# A two-helix minibinder on a DUF86 protein

The surface covered by the binder brings together the target's N-terminus, a greasy stretch where a helix runs out into a loop, and a pair of flanking acidic side chains. The target is a DUF86 domain-containing protein from Alicyclobacillaceae, and the binder is a 63-residue design with two helices. All structures and binding effects described here were computed, and none was observed experimentally.

Target sequence: MFITDQHRTQIRRFLEVMEGQSQILCTIKEHTPDEFQTQPVLQAAAERALHIALECLTDIGNIIIDALVMRDAASYEDIFLILTEEGVFEKEFAEHFVKAVRFRKTLVHDYLDLTHEHVFRVVQEHAEDFATVKTSIAKYVQLT

Starting binder: SERLRELEERHRRLRAMFQRVMKLEQEAQEAGDRETAERLERMGERLIAELREVKAEIRRERQ

Backbone model:
Amino acid sequence: MFITDQHRTQIRRFLEVMEGQSQILCTIKEHTPDEFQTQPVLQAAAERALHIALECLTDIGNIIIDALVMRDAASYEDIFLILTEEGVFEKEFAEHFVKAVRFRKTLVHDYLDLTHEHVFRVVQEHAEDFATVKTSIAKYVQLT
Amino acid sequence: SERLRELEERHRRLRAMFQRVMKLEQEAQEAGDRETAERLERMGERLIAELREVKAEIRRERQ
């Protein structure tokens, strides 16, 4: 239809990357806060995996917004909000997950305010949510 | 500006109409009503063309 096979191929690739990052985050989530605080490799992996997973969502959102001529996004967070308005994500899930979307700004732009405690809290709260994001997007664009 | 607000309102109305047409097309496909699904798909194509024109005009107004 208006989402083409080429769009679906691109979206599938981003979803596969997102799923890989989610698996890394779920593994990191199994550590204690003390283990996370004392292991720079876990800290770097968590930050990178969160950033990549959120960028995948952003890239997918831009594909969908453009293909279906949705309103222009004013920010990275607005991309997620537009998809929610259009029914891609259930309202209760979106109200929860928007906190992870907002964290992207801290991760990328306000890194002097970034603490490993905050990063780990985001991992604990949202690592599994990327599976729901994947399922919701796949359903909307008919990959399933 | 007043023109920008009018264009944005038109975009919202066209988006709502397009969403309804796509929902009805999906329902027609699930019911096996191929003729209705094809008519709705053509209507959706016309709406997308109008949406692209309105969105281009919005972008020009913001420049």

On the target, M1 and F2 formed the N-terminal edge, L68, V69 and M70 the hydrophobic centre, and D72 and E86 the acidic flanks. Every replacement below was in the binder, and each variant was built on the running best and compared with it.

## The N-terminal edge and the hydrophobic centre

The first variant was E25→L + E57→A. In helix 1, E25 had only grazed target M1, while E57 in helix 2 had no lasting contact. This sequence was predicted to bind more tightly and became the running best. L25 brushed target F2, and A57 stayed clear. Leucine plausibly suits that nonpolar edge better than a carboxylate, but such faint contacts explain little, and either replacement could have contributed.

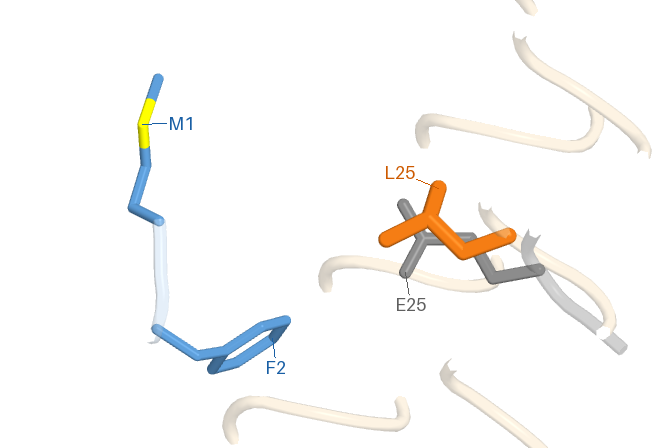
E25→L near target M1 and F2, with the old side chain gray, the new one orange and target residues blue. Here and below, any dashes link polar atoms that lie close in one sampled model; the discussion ignores those that don't recur across predictions.

Next came R15→F + F18→L + E41→R. R15 had hydrogen-bonded to the target's L68 backbone, rested against M70 and formed a salt bridge with E86. F18 had touched target F2 and L68, and E41 had skimmed F2. The combination weakened predicted binding and was dropped. F15 lay against L68, M70 and E86, L18 kept only F2, and R41 hardly reached M1 and F2. The new nonpolar contacts may not have repaid the loss of arginine's polar bonds.

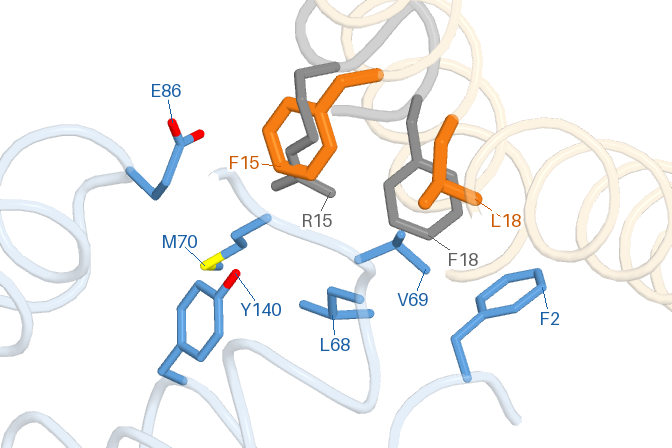
R15→F and F18→L with target F2, L68, M70 and E86.

E45→D + L51→A + R62→N shortened three side chains in helix 2, which had respectively touched target F2, leaned on V69 and grazed D72. The variant was predicted to associate less readily than the running best and was set aside. D45 and A51 kept their partners, while N62 had none. Alanine probably covered V69 less fully than leucine, although its effect was not isolated.

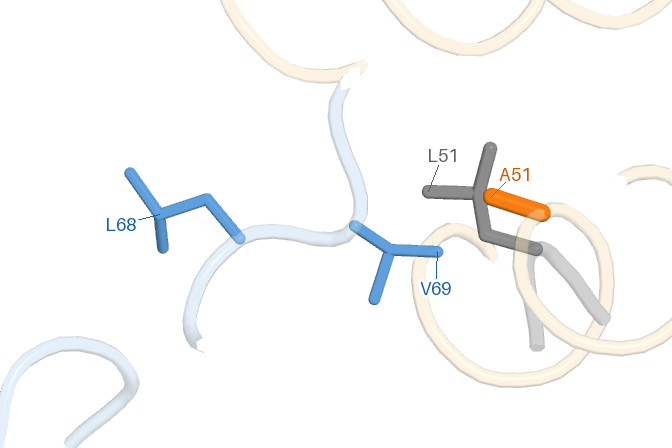
L51→A beside target L68 and V69.

R15→V + F18→L + E41→F again changed the arginine paired with target E86, the ring against F2 and L68, and the glutamate near F2. This sequence was modelled as binding far more loosely and was not kept. F41 settled against target M1 and F2, but L18 lost L68, and V15 scarcely reached V69, M70 or E86. Valine, short and poorly suited to helices, likely replaced neither the reach nor the charge of arginine.

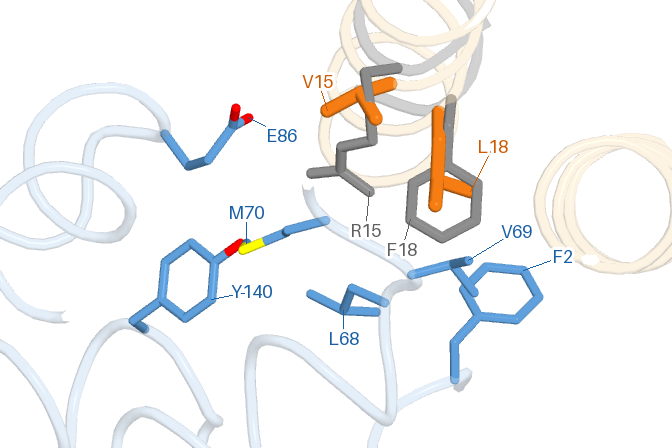
R15→V and F18→L with target F2, L68, V69, M70 and E86.

## The acidic flanks and the centre between them

In E45→R + K55→Y + R59→N, the outgoing E45 had touched target F2, and both K55 and R59 had formed salt bridges with target D72. K55 had also lain against V69 and hydrogen-bonded to the M70 backbone. The replacements weakened computed binding and were discarded. R45 still met F2, and Y55 touched V69 and hydrogen-bonded to D72, but N59 made no contact. Binder F18 and I48 also lost hydrophobic contacts. One neutral hydrogen bond was probably a poor exchange for both salt bridges.

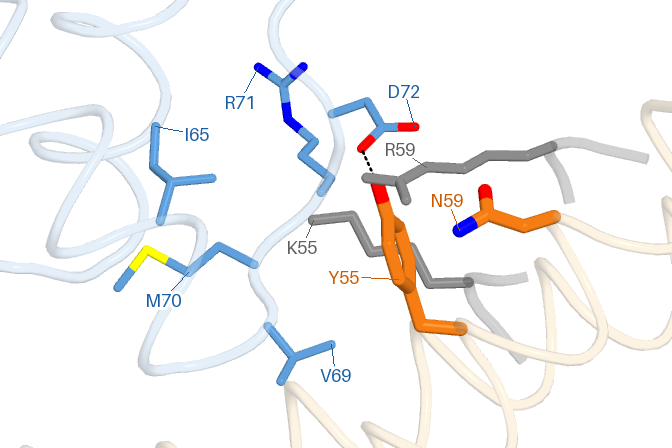
K55→Y and R59→N with target V69, M70 and D72.

R15→F + Q29→R + E30→A removed the arginine's bonds to target L68 and E86, along with two helix 1 side chains that had no regular partner. The variant was expected to associate less readily, so the running best stood. F15 lay against target M70 and E86, R29 grazed M1, and A30 touched nothing. Leaving E86 without a positive partner may have been the cost.

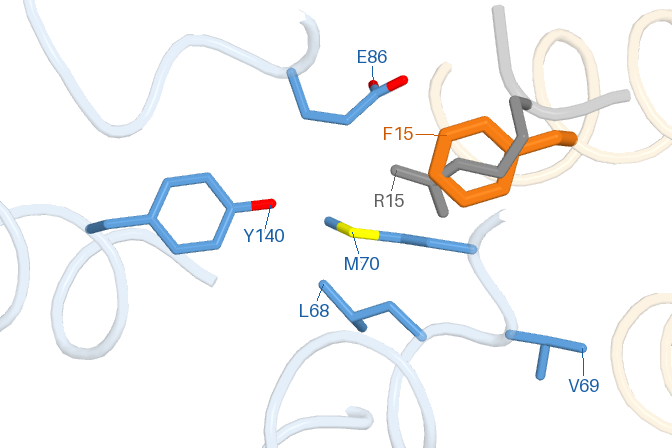
R15→F with target L68, V69, M70 and E86.

F18→W + I48→F enlarged two central residues. Both had touched target F2 and L68, and I48 had also reached V69. This sequence was predicted to bind more loosely and was dropped. W18 lost L68 and F48 lost F2. Binder R62 gained a salt bridge with target D72, but E45, R52 and K55 each lost contact with a neighbour on the target. The larger rings together probably disturbed the seating of the helices.

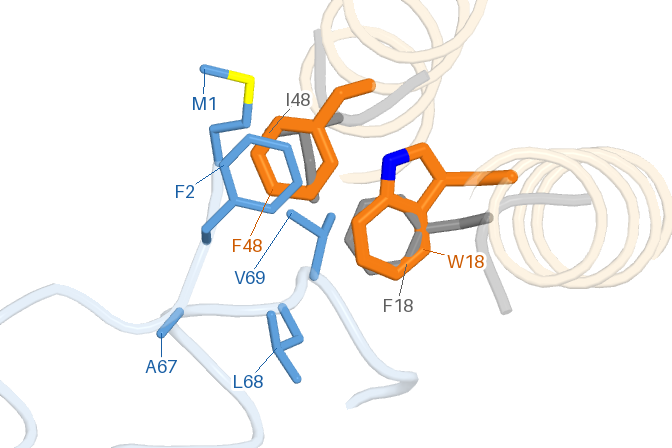
I48→F and F18→W with target F2, L68 and V69.

R15→G + Q19→H changed both partners of target E86, the salt-bridging arginine and a hydrogen-bonding glutamine. The pair greatly weakened predicted binding and was not retained. G15 had no lasting contact, and H19 only skimmed E86. That flank was left almost unattended, and glycine may also have loosened helix 1.

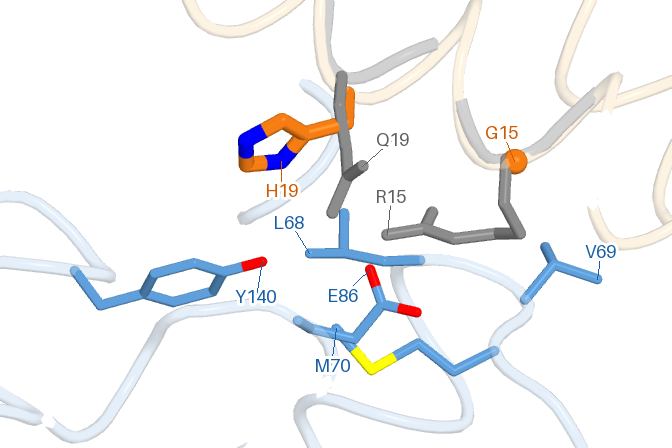
R15→G and Q19→H with target L68, M70 and E86.

R15→E, on its own, reversed the charge of the residue that had engaged target L68, M70 and E86. The variant was predicted to associate far less readily and was discarded. E15 made none of those interactions and put its negative charge close to E86, while binder K55 lay less closely against target D72. Repulsion probably compounded the loss of the arginine's contacts.

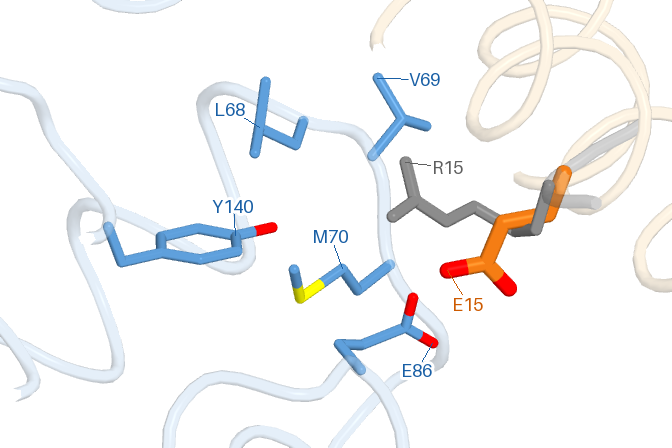
R15→E with target L68, M70 and E86.

## Around F2 and along helix 2

In Q19→K + E41→F + E45→L, the outgoing glutamine had hydrogen-bonded to target E86, and the glutamates had sat near target F2, E41 only marginally. This sequence was computed to bind more tightly, and all three replacements entered the running best. K19 formed a salt bridge with E86, F41 covered M1 and F2, and L45 rested against F2. Binder R52 also gained a hydrogen bond to the target's D66 backbone. Each replacement made chemical sense, with a cation facing an acid and hydrophobic groups around an aromatic ring, but their shares cannot be separated.

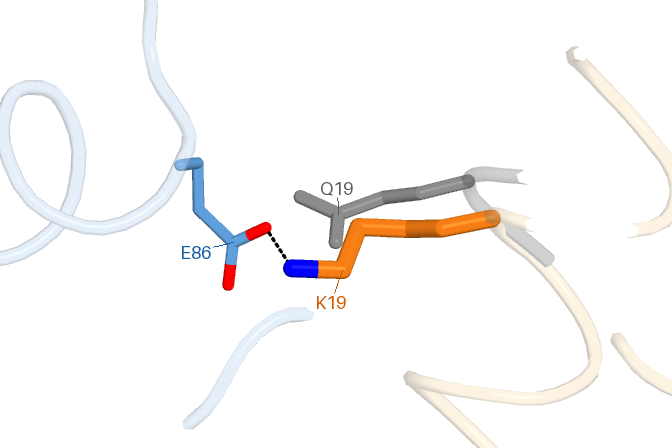
Q19→K beside target E86.

E50→Q neutralized a helix 2 residue that had no regular contact with the target. It left predicted binding essentially unchanged and was not adopted. Q50 also stayed out of the interface, where its charge presumably mattered little.

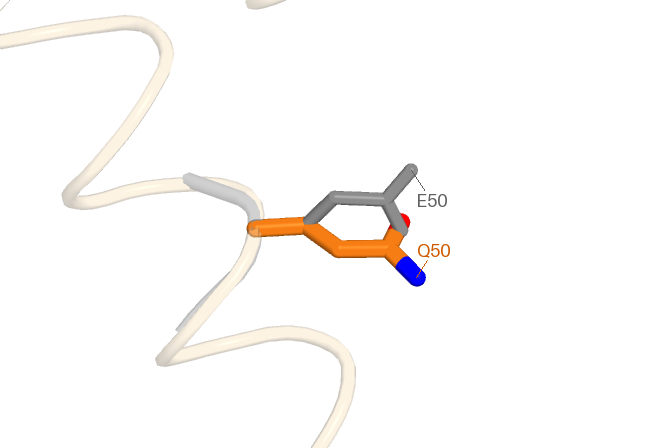
E50→Q, with no target residue near enough to be drawn.

F41→M + G44→E + R59→A changed the ring over target M1 and F2, a glycine just within reach of F2, and an arginine paired with D72. The variant was predicted to associate far less readily and was dropped. M41 and A59 made no lasting contacts, and E44 only grazed F2. Binder I48 lost target L68, and R52 lost its bond to D66. Loosening both ends of the interface at once, with an acid added near F2, could account for the size of the effect.

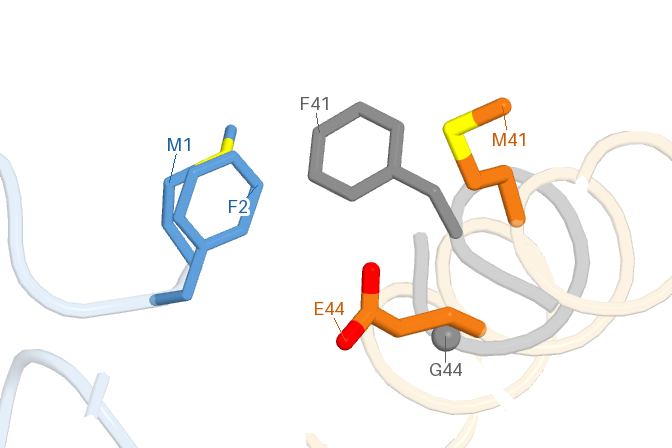
F41→M and G44→E near target M1 and F2.

L45→M + L51→M + R62→A replaced the leucines against target F2 and V69 and an arginine at the fringe of D72. This sequence was modelled as binding about as tightly, so the running best stayed. The methionines kept the leucines' partners and A62 touched nothing, while binder I48 and K55 eased away from target L68 and D72. Similar nonpolar bulk seemed sufficient at 45 and 51.

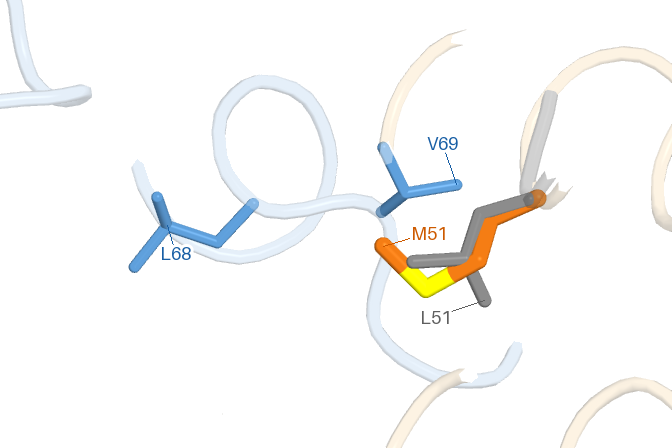
L51→M beside target L68 and V69.

R15→K + I48→E + R52→K altered the arginine spanning target L68, M70 and E86, the isoleucine against L68 and V69, and the arginine touching V69 and the D66 backbone. The set greatly weakened predicted binding and was discarded. No reliable placement of the binder emerged, so there were no new contacts to read. Burying glutamate in the hydrophobic centre is the likeliest explanation, though the lysines may have contributed.

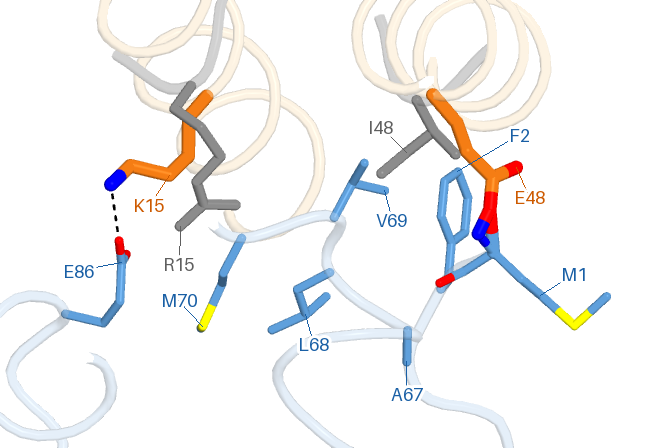
R15→K and I48→E with target L68, V69, M70 and E86.

## From F2 across to E86

In M22→W + R52→N, the methionine had touched target F2, and the arginine had engaged V69 and the D66 backbone. The variant was expected to associate about as readily as the running best and was not taken forward. W22 spread across target F2, I3, L68 and Y140, while N52 kept V69 but lost the hydrogen bond. A gain may have offset a loss, or neither mattered much.

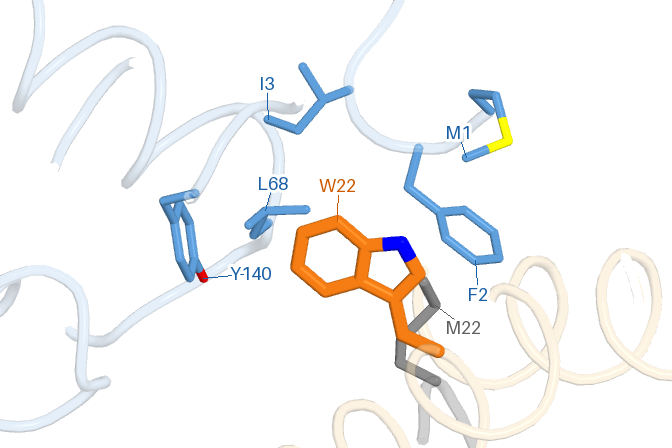
M22→W with target F2, I3, L68 and Y140.

F18→M exchanged the ring against target F2 and L68 for a flexible chain. This sequence was predicted to bind with much the same tightness and was not adopted. M18 kept only F2, but binder M22 picked up L68. K19 traded its salt bridge with target E86 for a hydrogen bond to the E85 backbone, and R52 lost its bond to D66. Position 18 apparently did not require a ring, perhaps because its neighbour could compensate.

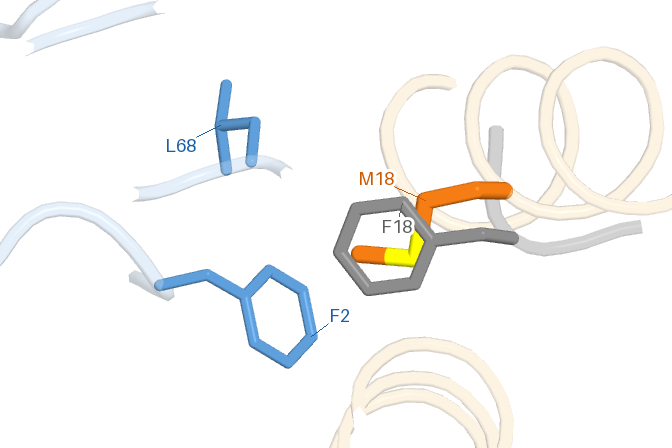
F18→M beside target F2 and L68.

R15→F then returned alone, again removing the contact with target M70, the hydrogen bond to L68 and the salt bridge with E86. It strengthened predicted binding and joined the running best. F15 lay across target V69, M70 and E86. Binder K55 settled against M70 and less closely against D72, and I48 lost L68.

Both earlier variants with F15 had fared worse, but both lacked K19. With lysine now serving E86, position 15 may have been free to cover hydrophobic surface. That remains an inference, since those variants carried other replacements and also lacked the later F41 and L45 pairing.

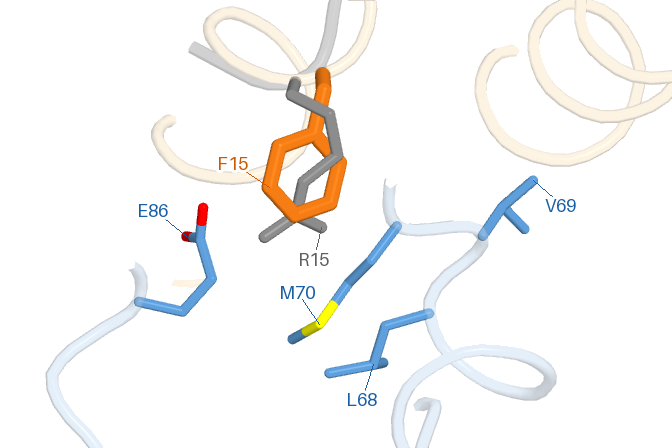
R15→F with target L68, V69, M70 and E86.

L45→M, alone, replaced the leucine against target F2. The variant was predicted to associate about as readily as the running best, and the leucine was kept. M45 met the same ring, suggesting that either nonpolar side chain served there.

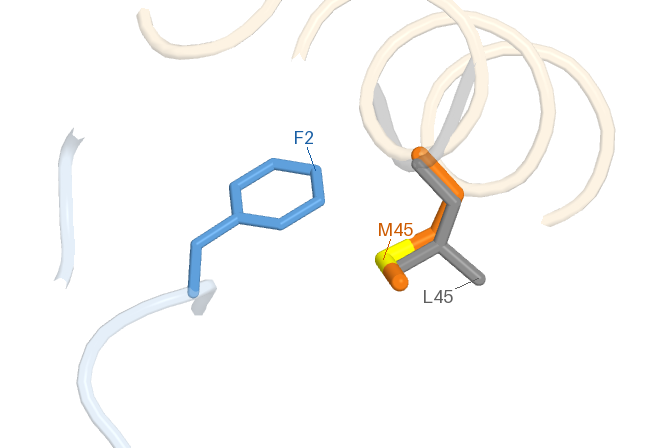
L45→M beside target F2.

## The interface as a whole

The best design overall carried R15→F + Q19→K + E25→L + E41→F + E45→L + E57→A. It was predicted to bind far better than the starting design, with a confidently modelled interface.

Final binder: SERLRELEERHRRLFAMFKRVMKLLQEAQEAGDRETAERLFRMGLRLIAELREVKAAIRRERQ

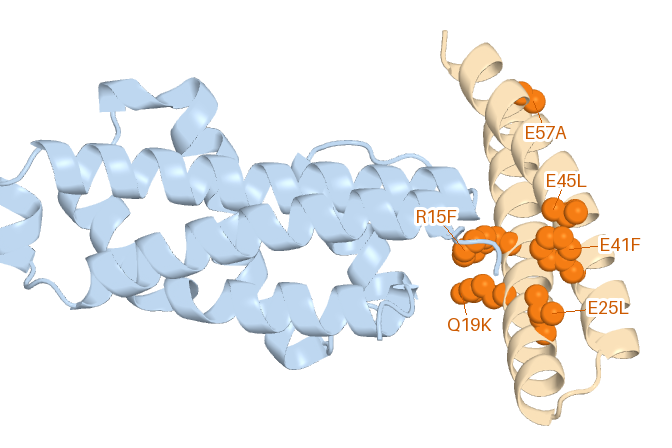
The final complex, with the target pale blue, the binder pale orange and side chains that differ from the start as orange spheres.

The predictions favor a nonpolar collar around target M1 and F2, supplied by binder F18, M22, L25, F41, L45 and I48. Methionine was tolerated at 18 and 45. Over the target's L68 to M70 stretch, they favor hydrophobic side chains of moderate size at binder 48 and 51, with F15 alongside. Binder H11 and K55 held the backbone of target V69 and M70 throughout the move from the starting to the final model, and R52 leaned on V69.

The acidic flanks appear to want cations: K55 and R59 for target D72, and K19 or R15 for target E86. Phenylalanine at 15 was favored only in a design that already had K19. The clearest thing to avoid is an acid at 15. Less certainly, because they came in combinations, the predictions also disfavor small residues at 15 or 51, an acid at 48, larger rings at 18 and 48 together, and stripping D72 of its positive partners.